Designing a minibinder against an archaeal VapC toxin

The target is a VapC family toxin of a type II toxin-antitoxin system from Archaea.

Target sequence: MTCFIDTSMFVAAYNKKDKYHSDANKILSDAFEGEYGTIYTSDYILNETITLILKRMKNVKIAKQLGNAILSSPRINLVVIDTRIVLNAYTTFIKKSYLFDSFTDYTSYEMTKEYNIEHLLSYDSDFDKVDVNRVY

Starting binder sequence: DLSELISKMFTPSPEERRAAGDEELALLQELYAQAGALVSGADEGLSPAEKRAKARAIIRAFEEHFSPGGNQARFIRFLKSLI

Modelled complex:
């Protein structure tokens, strides 16, 4: 059993003003207690998450806390996106540019296929357009 | 609230729990808990020098008792970047 945590879920869990804050904390708590199996994310998600917190919340302390946790947690399989996944994500983008509004989302979709991700922990409803099991 | 979530991110994996004996598992749990507190900012009363000393102690204990690979190696590399 496997799961993938995307930007929307991390940000919701760390942003007290997010309407999903309590729900996201519960979902991530359950994930780290083993509910969804092996936990994956990517360096693209890390990049997007830190950037969003800096721009949206303007809170360097929270950005550091989350970045430190993602980079150092022994529970997170932090995948560095390689050329093969980039090229597959780009091909999907060219053929179906309407699916997502960020290239990171295309790479996350390709990761769900590559790692046979059973649970995508995400508040991004754009993923409902593809065959993924979204937990929200 | 964030401290509680971060603490859960710093726990032994199912594989580590299967592989470790009781004493090794207890030490692993303690070292991960200390690292989680350090990186979450739960130790906000610590000076920069005190934080570095805590990181060094965690690294030393970890390297004395374990052979870090995979996620453990990244965890140790991150702690080393703090000193």
């Amino acid at each position: 059993m496997t799961c993938f945590i995307d930007t929307s879920m991390f940000v919701a869990a760390y942003n007290k003003k997010d309407k999903y804050h309590s729900d996201a904390n519960k979902i991530l708590s359950d994930a780290f207690e083993g509910e969804y199996g092996t936990i994956y994310t990517s360096d693209y998600i890390l990049n997007e998450t830190i950037t969003l917190i800096l721009k949206r919340m303007k809170n360097v302390k929270i950005a550091k806390q989350l970045g430190n946790a993602i980079l150092s947690s022994p529970r997170i399989n932090l995948v560095v996106i390689d050329t093969r996944i980039v090229l597959n994500a780009y091909t999907t983008f060219i053929k179906k540019s309407y699916l997502f509004d960020s290239f990171t989302d295309y790479t996350s979709y390709e990761m769900t296929k590559e790692y046979n991700i059973e649970h995508l922990l995400s508040y991004d409803s754009d993923f409902d357009k593809v065959d993924v099991n979204r937990v929200y | 609230d964030l401290s509680e979530l971060i603490s859960k991110m710093f726990t032994p994996s199912p594989e580590e729990r299967r592989a470790a004996g009781d004493e090794e598992l207890a030490l692993l749990q303690e070292l991960y808990a200390q690292a989680g507190a350090l990186v979450s900012g739960a130790d906000e009363g610590l000076s920069p020098a005190e934080k570095r000393a805590k990181a060094r102690a965690i690294i030393r204990a970890f390297e004395e008792h374990f052979s870090p690979g995979g996620n453990q190696a990244r965890f140790i590399r991150f702690l080393k970047s703090l000193i």

Every structure here is predicted, and every verdict on binding is computed from the modelled interface rather than measured.

What do L2N, in the binder's first helix, and V39I, in its third, do to the starting design? Predicted binding is stronger, and this variant becomes the template for further mutations. Asn2 rests against the target's Tyr14, as leucine did, and adds a hydrogen bond to target Gln65. Val39 only grazed target Asn68 and Ser72, whereas the larger Ile39 settles against Asn68. Binder Leu5 also gains contact with target Tyr14. Either mutation, or both, could account for the gain.

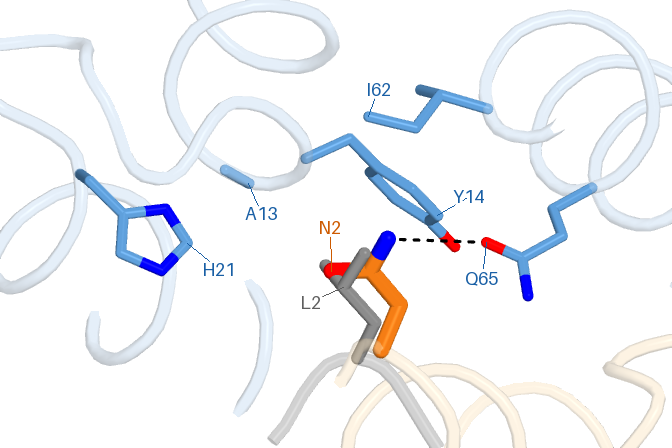
L2N near target Tyr14 and Gln65, with the old side chain in gray, the new one in orange and target residues in blue. Dashes in these pictures mark polar contacts in a single prediction; the description keeps to bonds found in a majority of the models.

What happens when the same positions receive N2L and I39S? Predicted binding is much weaker. Leu2 stays against target Tyr14 but cannot make the side-chain hydrogen bond to Gln65, and binder Leu5 loses Tyr14. Ser39 replaces isoleucine's packing against target Asn68 with a backbone hydrogen bond. This variant differs from the starting design only at position 39, so the large drop suggests that a small polar side chain suits that site poorly.

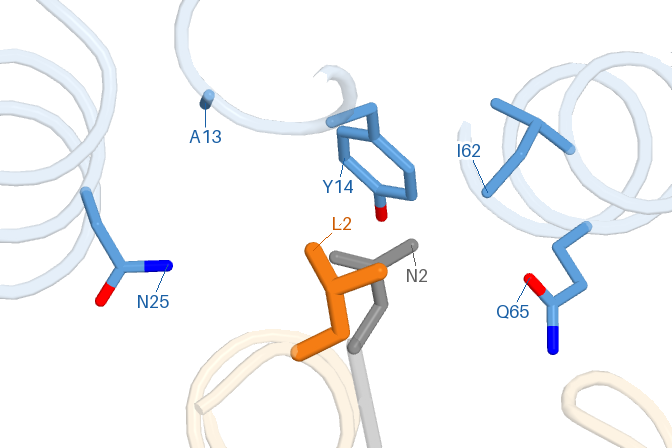
N2L with target Tyr14, Asn25 and Gln65.

How does the template respond to N2M, Y32W and, in the fifth helix, N71L? The predicted effect is strongly negative. The binder can no longer be placed reliably, so only the old contacts offer clues. Asn2 bonded to target Gln65, Tyr32 lay against target Pro74, and Asn71 hydrogen-bonded to target Asn77 and the backbone of Pro74 and Ile76. Methionine and leucine lack asparagine's amide, and tryptophan may crowd the proline, but these possible costs cannot be separated.

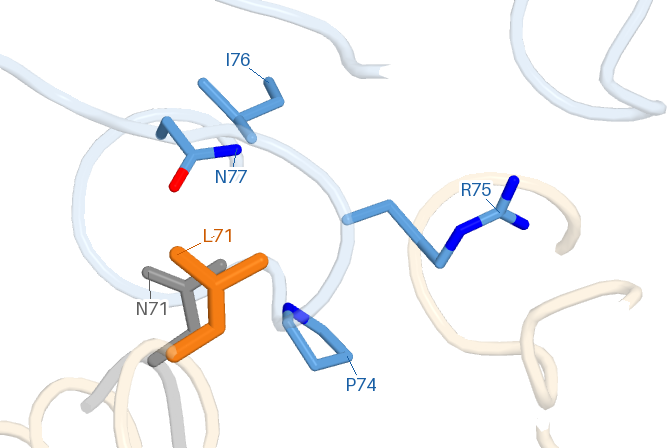
N71L beside target Pro74, Arg75, Ile76 and Asn77.

What follows from I6F, Q34E and F75L, in the first, third and fifth helices? This variant outperforms the template in silico and takes its place. Ile6 touched target Tyr14, while Phe6 lies against target Ala69, and binder Met9 now reaches Tyr14. Leu75 fits against target Ser72, which the bulkier Phe75 only skimmed. Position 34 has no lasting contact before or after.

Elsewhere, binder Leu5 gains packing and Lys8 a hydrogen bond with target Ser29. Binder Met9 and Phe10 lose their packing against target Ser73 and Ala69, respectively, and binder Ser40 loses its backbone bond to target Gln65. A better nonpolar fit at 6 or 75 plausibly outweighs these losses. The template now carries L2N, I6F, Q34E, V39I and F75L.

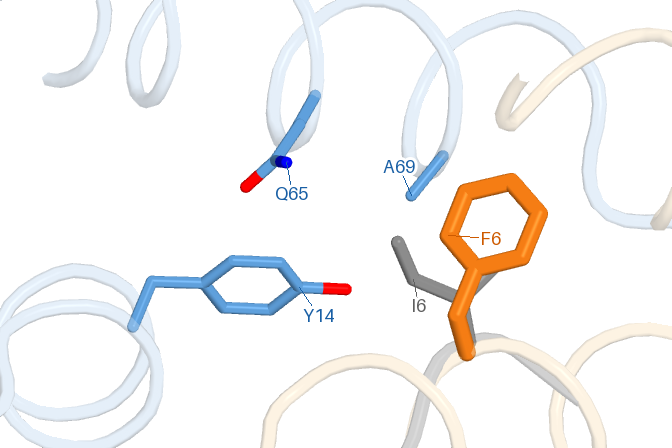
I6F among target Tyr14, Gln65 and Ala69.

How do L5P, the loop mutation P12D and F78G fare together? They are predicted to be highly damaging, and the binder's placement becomes uncertain. Leu5 sat against target Tyr14, Leu28 and Ser29, and proline, which lacks a backbone amide hydrogen, may distort the first helix. In the fifth helix, glycine removes the Phe78 ring that covered target Asn68, Leu71 and Ser72. Pro12 only brushed target Arg75, though its rigidity may help shape the loop.

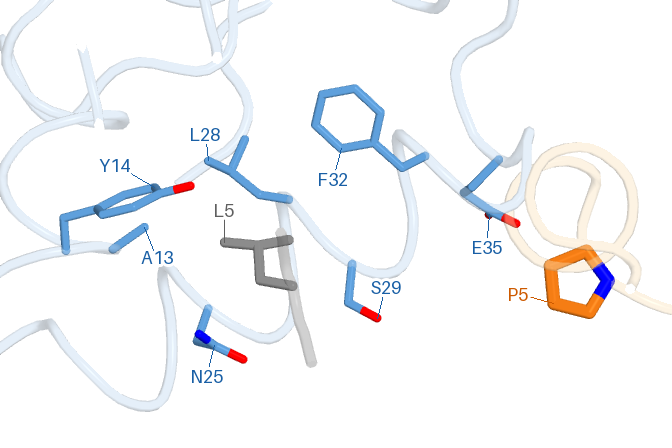
L5P, laid onto the earlier design's pose, near target Tyr14, Leu28, Ser29 and Phe32.

What if the fifth helix takes N71M, R74M and F78W? Predicted binding is sharply reduced. Met71 lies along target residues Pro74 to Asn77 but makes none of asparagine's hydrogen bonds. Arg74 bonded to the backbone of target Leu71, Ser73 and Ile76 and leaned on Leu71 and Leu78, while Met74 hardly reaches Leu71. Trp78 keeps target Asn68 and Ser72, adding a hydrogen bond to Asn68, but loses Leu71. The likely lesson is that this stretch of target backbone needs polar partners, for which nonpolar contact is a poor substitute.

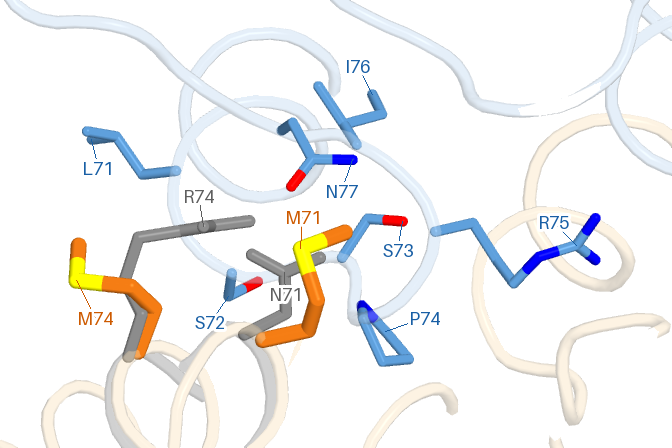
N71M and R74M along target residues Leu71 to Asn77.

Does S40V in the third helix, with L82M and I83L at the binder's end, make a difference? Predicted binding is essentially unchanged, so the template stays. Unlike Ser40, Val40 engages the target, touching Gln65 and Ala69 and making a backbone hydrogen bond to Gln65. Binder Phe6 gains target Tyr14, Gln65 and Leu66. However, binder Met9 loses Tyr14, and Arg74 loses its packing against target Leu71 and Leu78, so gains and losses may cancel. Positions 82 and 83 remain outside the interface.

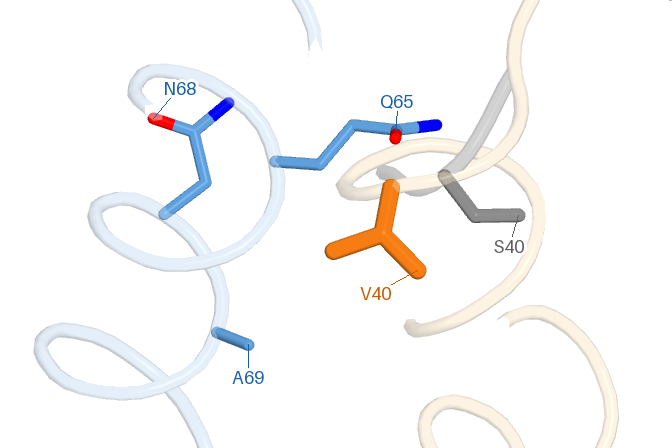
S40V with target Gln65, Asn68 and Ala69.

What about D1S, E44T and I83L, all outside the binder's helices? They are predicted to be tolerated, without benefit. Ser1, like Asp1, only grazes target Asn25, and positions 44 and 83 hold no stable contact in either form. The negative charges removed appear dispensable in this template.

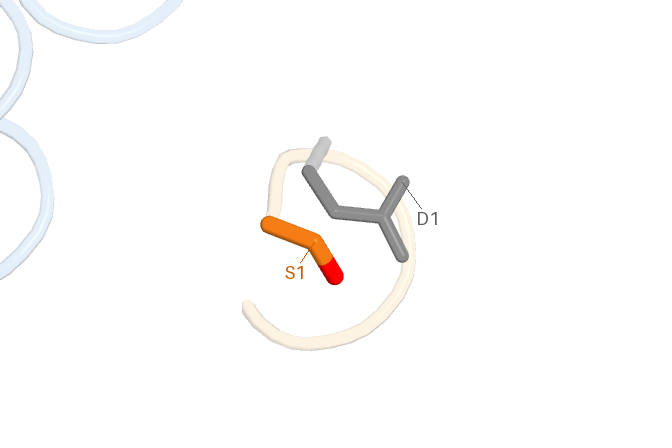
D1S, with no target residue near enough to draw.

How does S40V behave alongside E30R, also in the third helix? The predicted effect is neutral. Val40 again meets target Gln65 and Ala69, with the same gains at binder Phe6 and losses at Met9 and Arg74. Position 30 does not engage the target as glutamate or arginine, which may be why reversing its charge matters little.

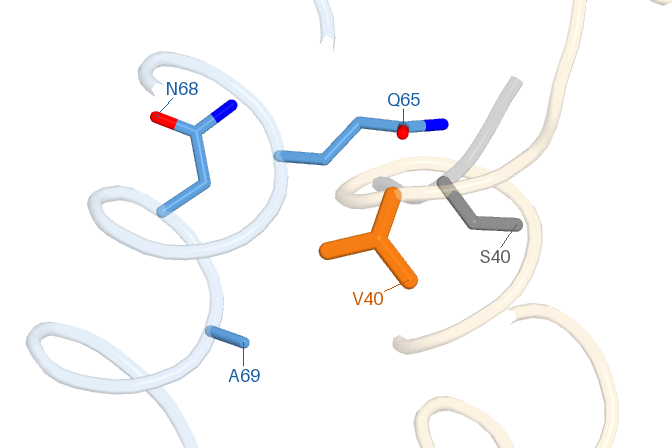
S40V beside target Gln65, Asn68 and Ala69.

And when S40V is paired with A42L in the following loop? The variant performs about level with the template in silico. Val40 touches and bonds to target Gln65, this time without Ala69, and the same exchange of contacts occurs at binder Phe6, Met9 and Arg74. Leu42 reaches further than alanine but only skims Gln65, probably burying too little surface to help.

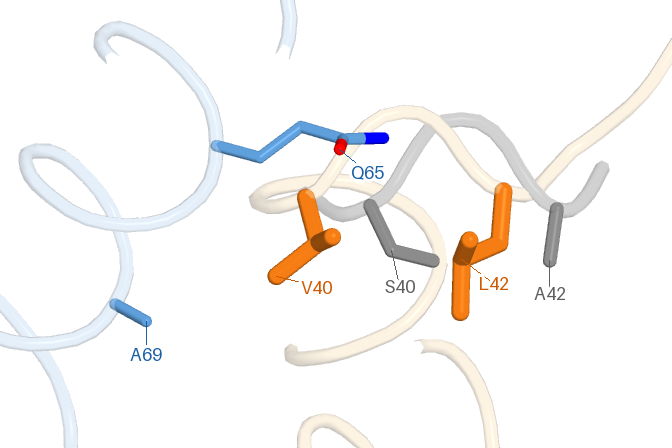
S40V and A42L near target Gln65 and Ala69.

What comes of A20L in a loop and K80R in the fifth helix? Predicted binding hardly moves. Neither position has a persistent target contact before or after, so the larger leucine has no evident partner, and arginine simply preserves lysine's charge.

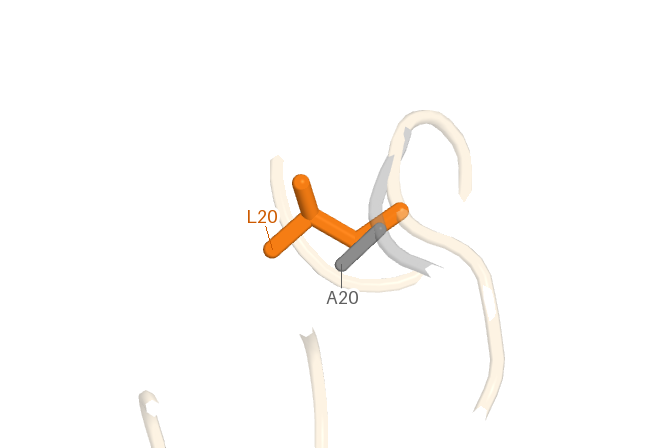
A20L, with no target residue within drawing range.

Do Q29E, S40V and E44T shift the balance? Predicted binding stays about the same. Binder positions 29 and 44 remain out of steady contact. Val40 meets target Gln65 and Ala69 and binder Phe6 gains its extra packing, while Met9 loses target Tyr14 and Arg74 loses target Leu78. Additional contacts in one place need not improve the whole interface.

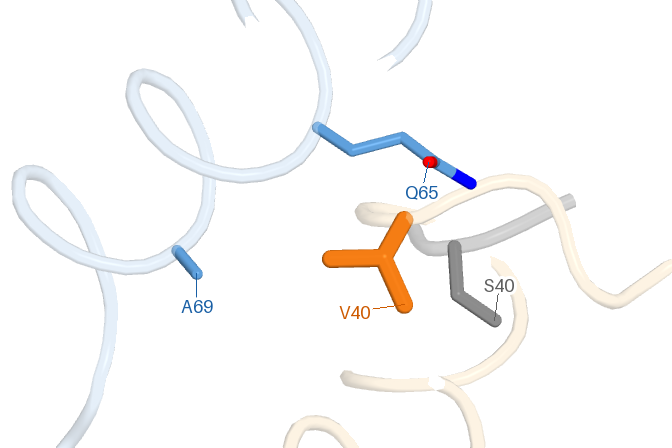
S40V with target Gln65 and Ala69.

What is the result of M9R, T11Q and F78N? The variant underperforms severely in silico, and no dependable bound arrangement emerges. Met9, in the first helix, lay against target Tyr14 and Phe32, an aromatic patch where arginine's charge may be costly to bury. Thr11, in the next loop, hydrogen-bonded to target Arg75, a geometry the longer glutamine may not match. Asn78 offers far less nonpolar surface than phenylalanine did to target Leu71. Any of these could contribute.

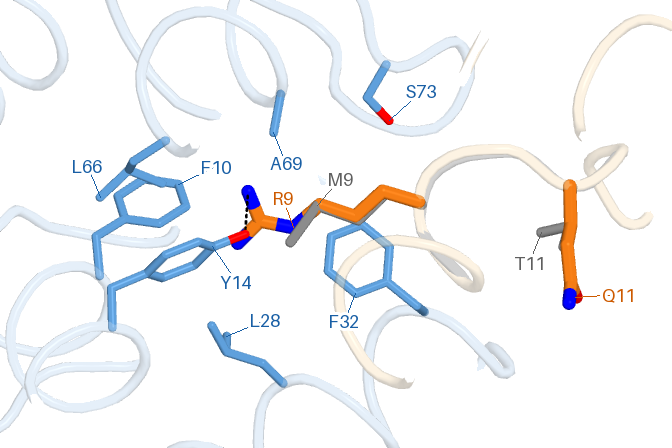
M9R and T11Q with target Tyr14, Leu28, Phe32 and Ser73.

How does the fifth helix take R77A and L82M? Both together are predicted to be tolerated, with no advantage. Neither the old nor the new residues hold on to the target. Although Arg77 is next to binder Phe78, successive side chains in a helix point in different directions, which likely explains its minor role.

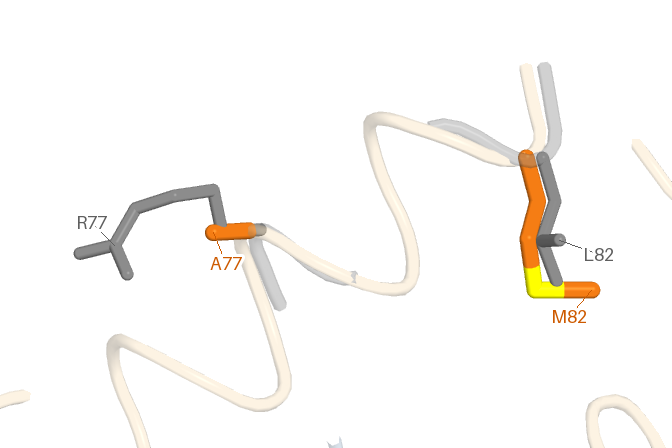
R77A and L82M, with no target residue close enough to show.

What does S40V do with the loop mutations D43A and G69E? The predicted effect is negligible. Val40 touches target Gln65 and makes its backbone bond, accompanied by the familiar trade at binder Phe6, Met9 and Arg74. Binder positions 43 and 69 lose and gain a negative charge, respectively, without engaging the target.

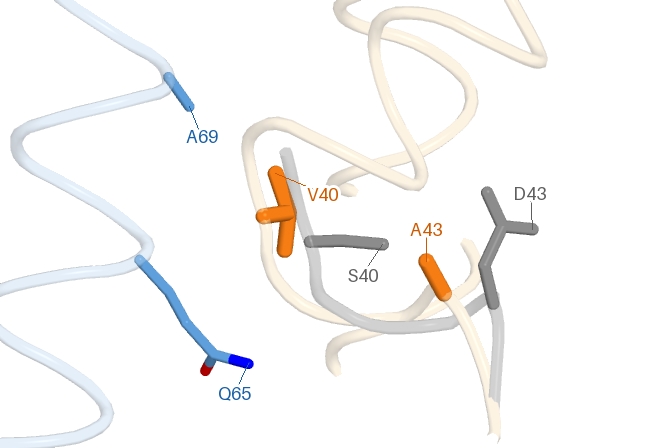
S40V and D43A near target Gln65 and Ala69.

Where do S13A, I39E and R74Y lead? Predicted binding is far weaker. Tyr74 rests on target Leu71 and Ser72 but lacks arginine's hydrogen bonds to the target backbone, a plausible main cost. Glu39 keeps contact with target Asn68 and bonds to Ser72, though it puts a charge where isoleucine was nonpolar. Loop residue 13 remains marginal, near target Arg75. Among other shifts, binder Met9 loses target Tyr14, and binder Phe10 trades target Pro74 for Ala69.

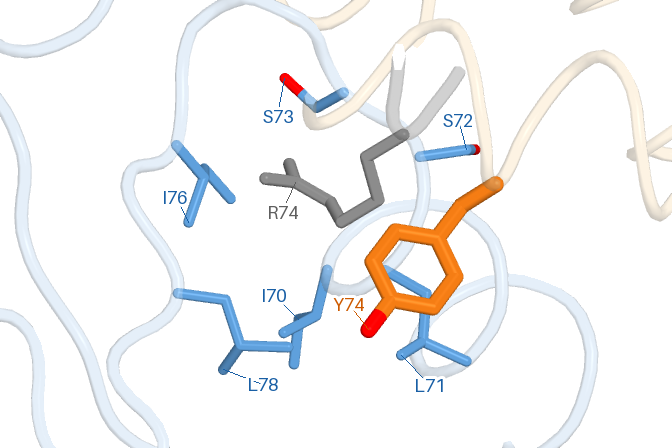
R74Y among target Leu71, Ser72, Ser73, Ile76 and Leu78.

What effect do N2V, M9V and R74F have? Predicted binding is greatly reduced. Asn2 touches only target Tyr14 in this template, and Val2 keeps that contact and adds Lys16. The shorter Val9 retains target Phe32 and the backbone bond to Ser73, also leaning on that serine, but misses Tyr14. Binder Lys8 loses its packing against target Glu33. Phe74 makes only glancing contacts, and its ring cannot donate arginine's hydrogen bonds. Methionine, tyrosine and phenylalanine at 74 all accompany large losses, which points to those bonds, although Arg74 is never mutated alone.

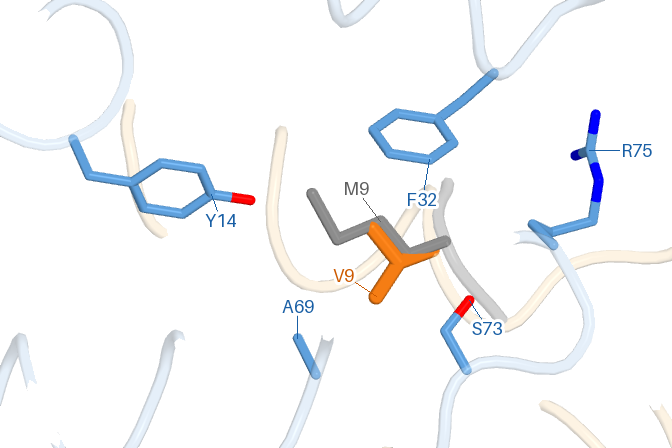
M9V with target Tyr14, Phe32 and Ser73.

The best design overall is the template carrying L2N, I6F, Q34E, V39I and F75L. Its predicted binding is stronger than the starting design's, and its interface is modelled with confidence.

Final binder sequence: DNSELFSKMFTPSPEERRAAGDEELALLQELYAEAGALISGADEGLSPAEKRAKARAIIRAFEEHFSPGGNQARLIRFLKSLI

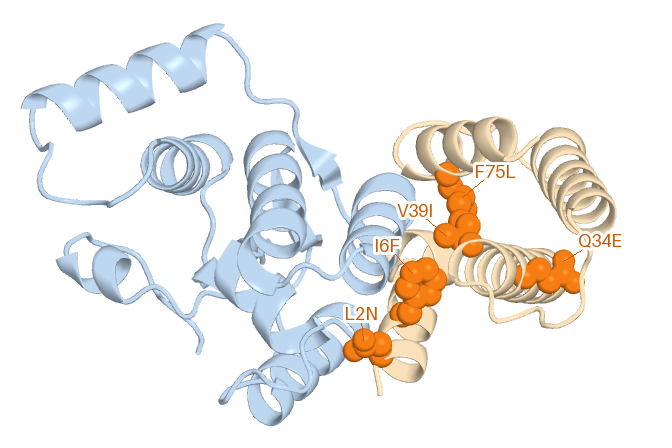
The whole final complex, with the target in pale blue, the binder in pale orange and side chains that differ from the start as orange spheres.

The predictions favor a binder that supplies hydrogen bonds to the target's stretch from Leu71 to Asn77, especially its backbone. Binder Asn71 and Arg74 do this, helped by Thr11 and a backbone bond from Met9. Around them, the favored side chains are aromatic or aliphatic: binder Phe10 and Tyr32 on target Pro74, Leu75 on target Ser72, Ile39 on target Asn68, and Phe78 across target Asn68, Leu71 and Ser72. In the binder's first helix, nonpolar Leu5 and Met9 cover the target's Tyr14, Leu28 and Phe32 patch, Phe6 meets target Ala69, Asn2 sits by Tyr14, and the positive Lys8 forms a salt bridge with target Glu33.

Because the mutations come in groups, each residue's importance is an inference. On that basis, the predictions argue against trading the hydrogen-bonding side chains at binder positions 71 and 74 for hydrophobic or aromatic ones, stripping the ring from 78, putting proline at 5, shortening or charging 9, and placing serine or glutamate at 39. Valine at 40 and most of the mutations away from the interface are predicted to be tolerated, with no clear gain.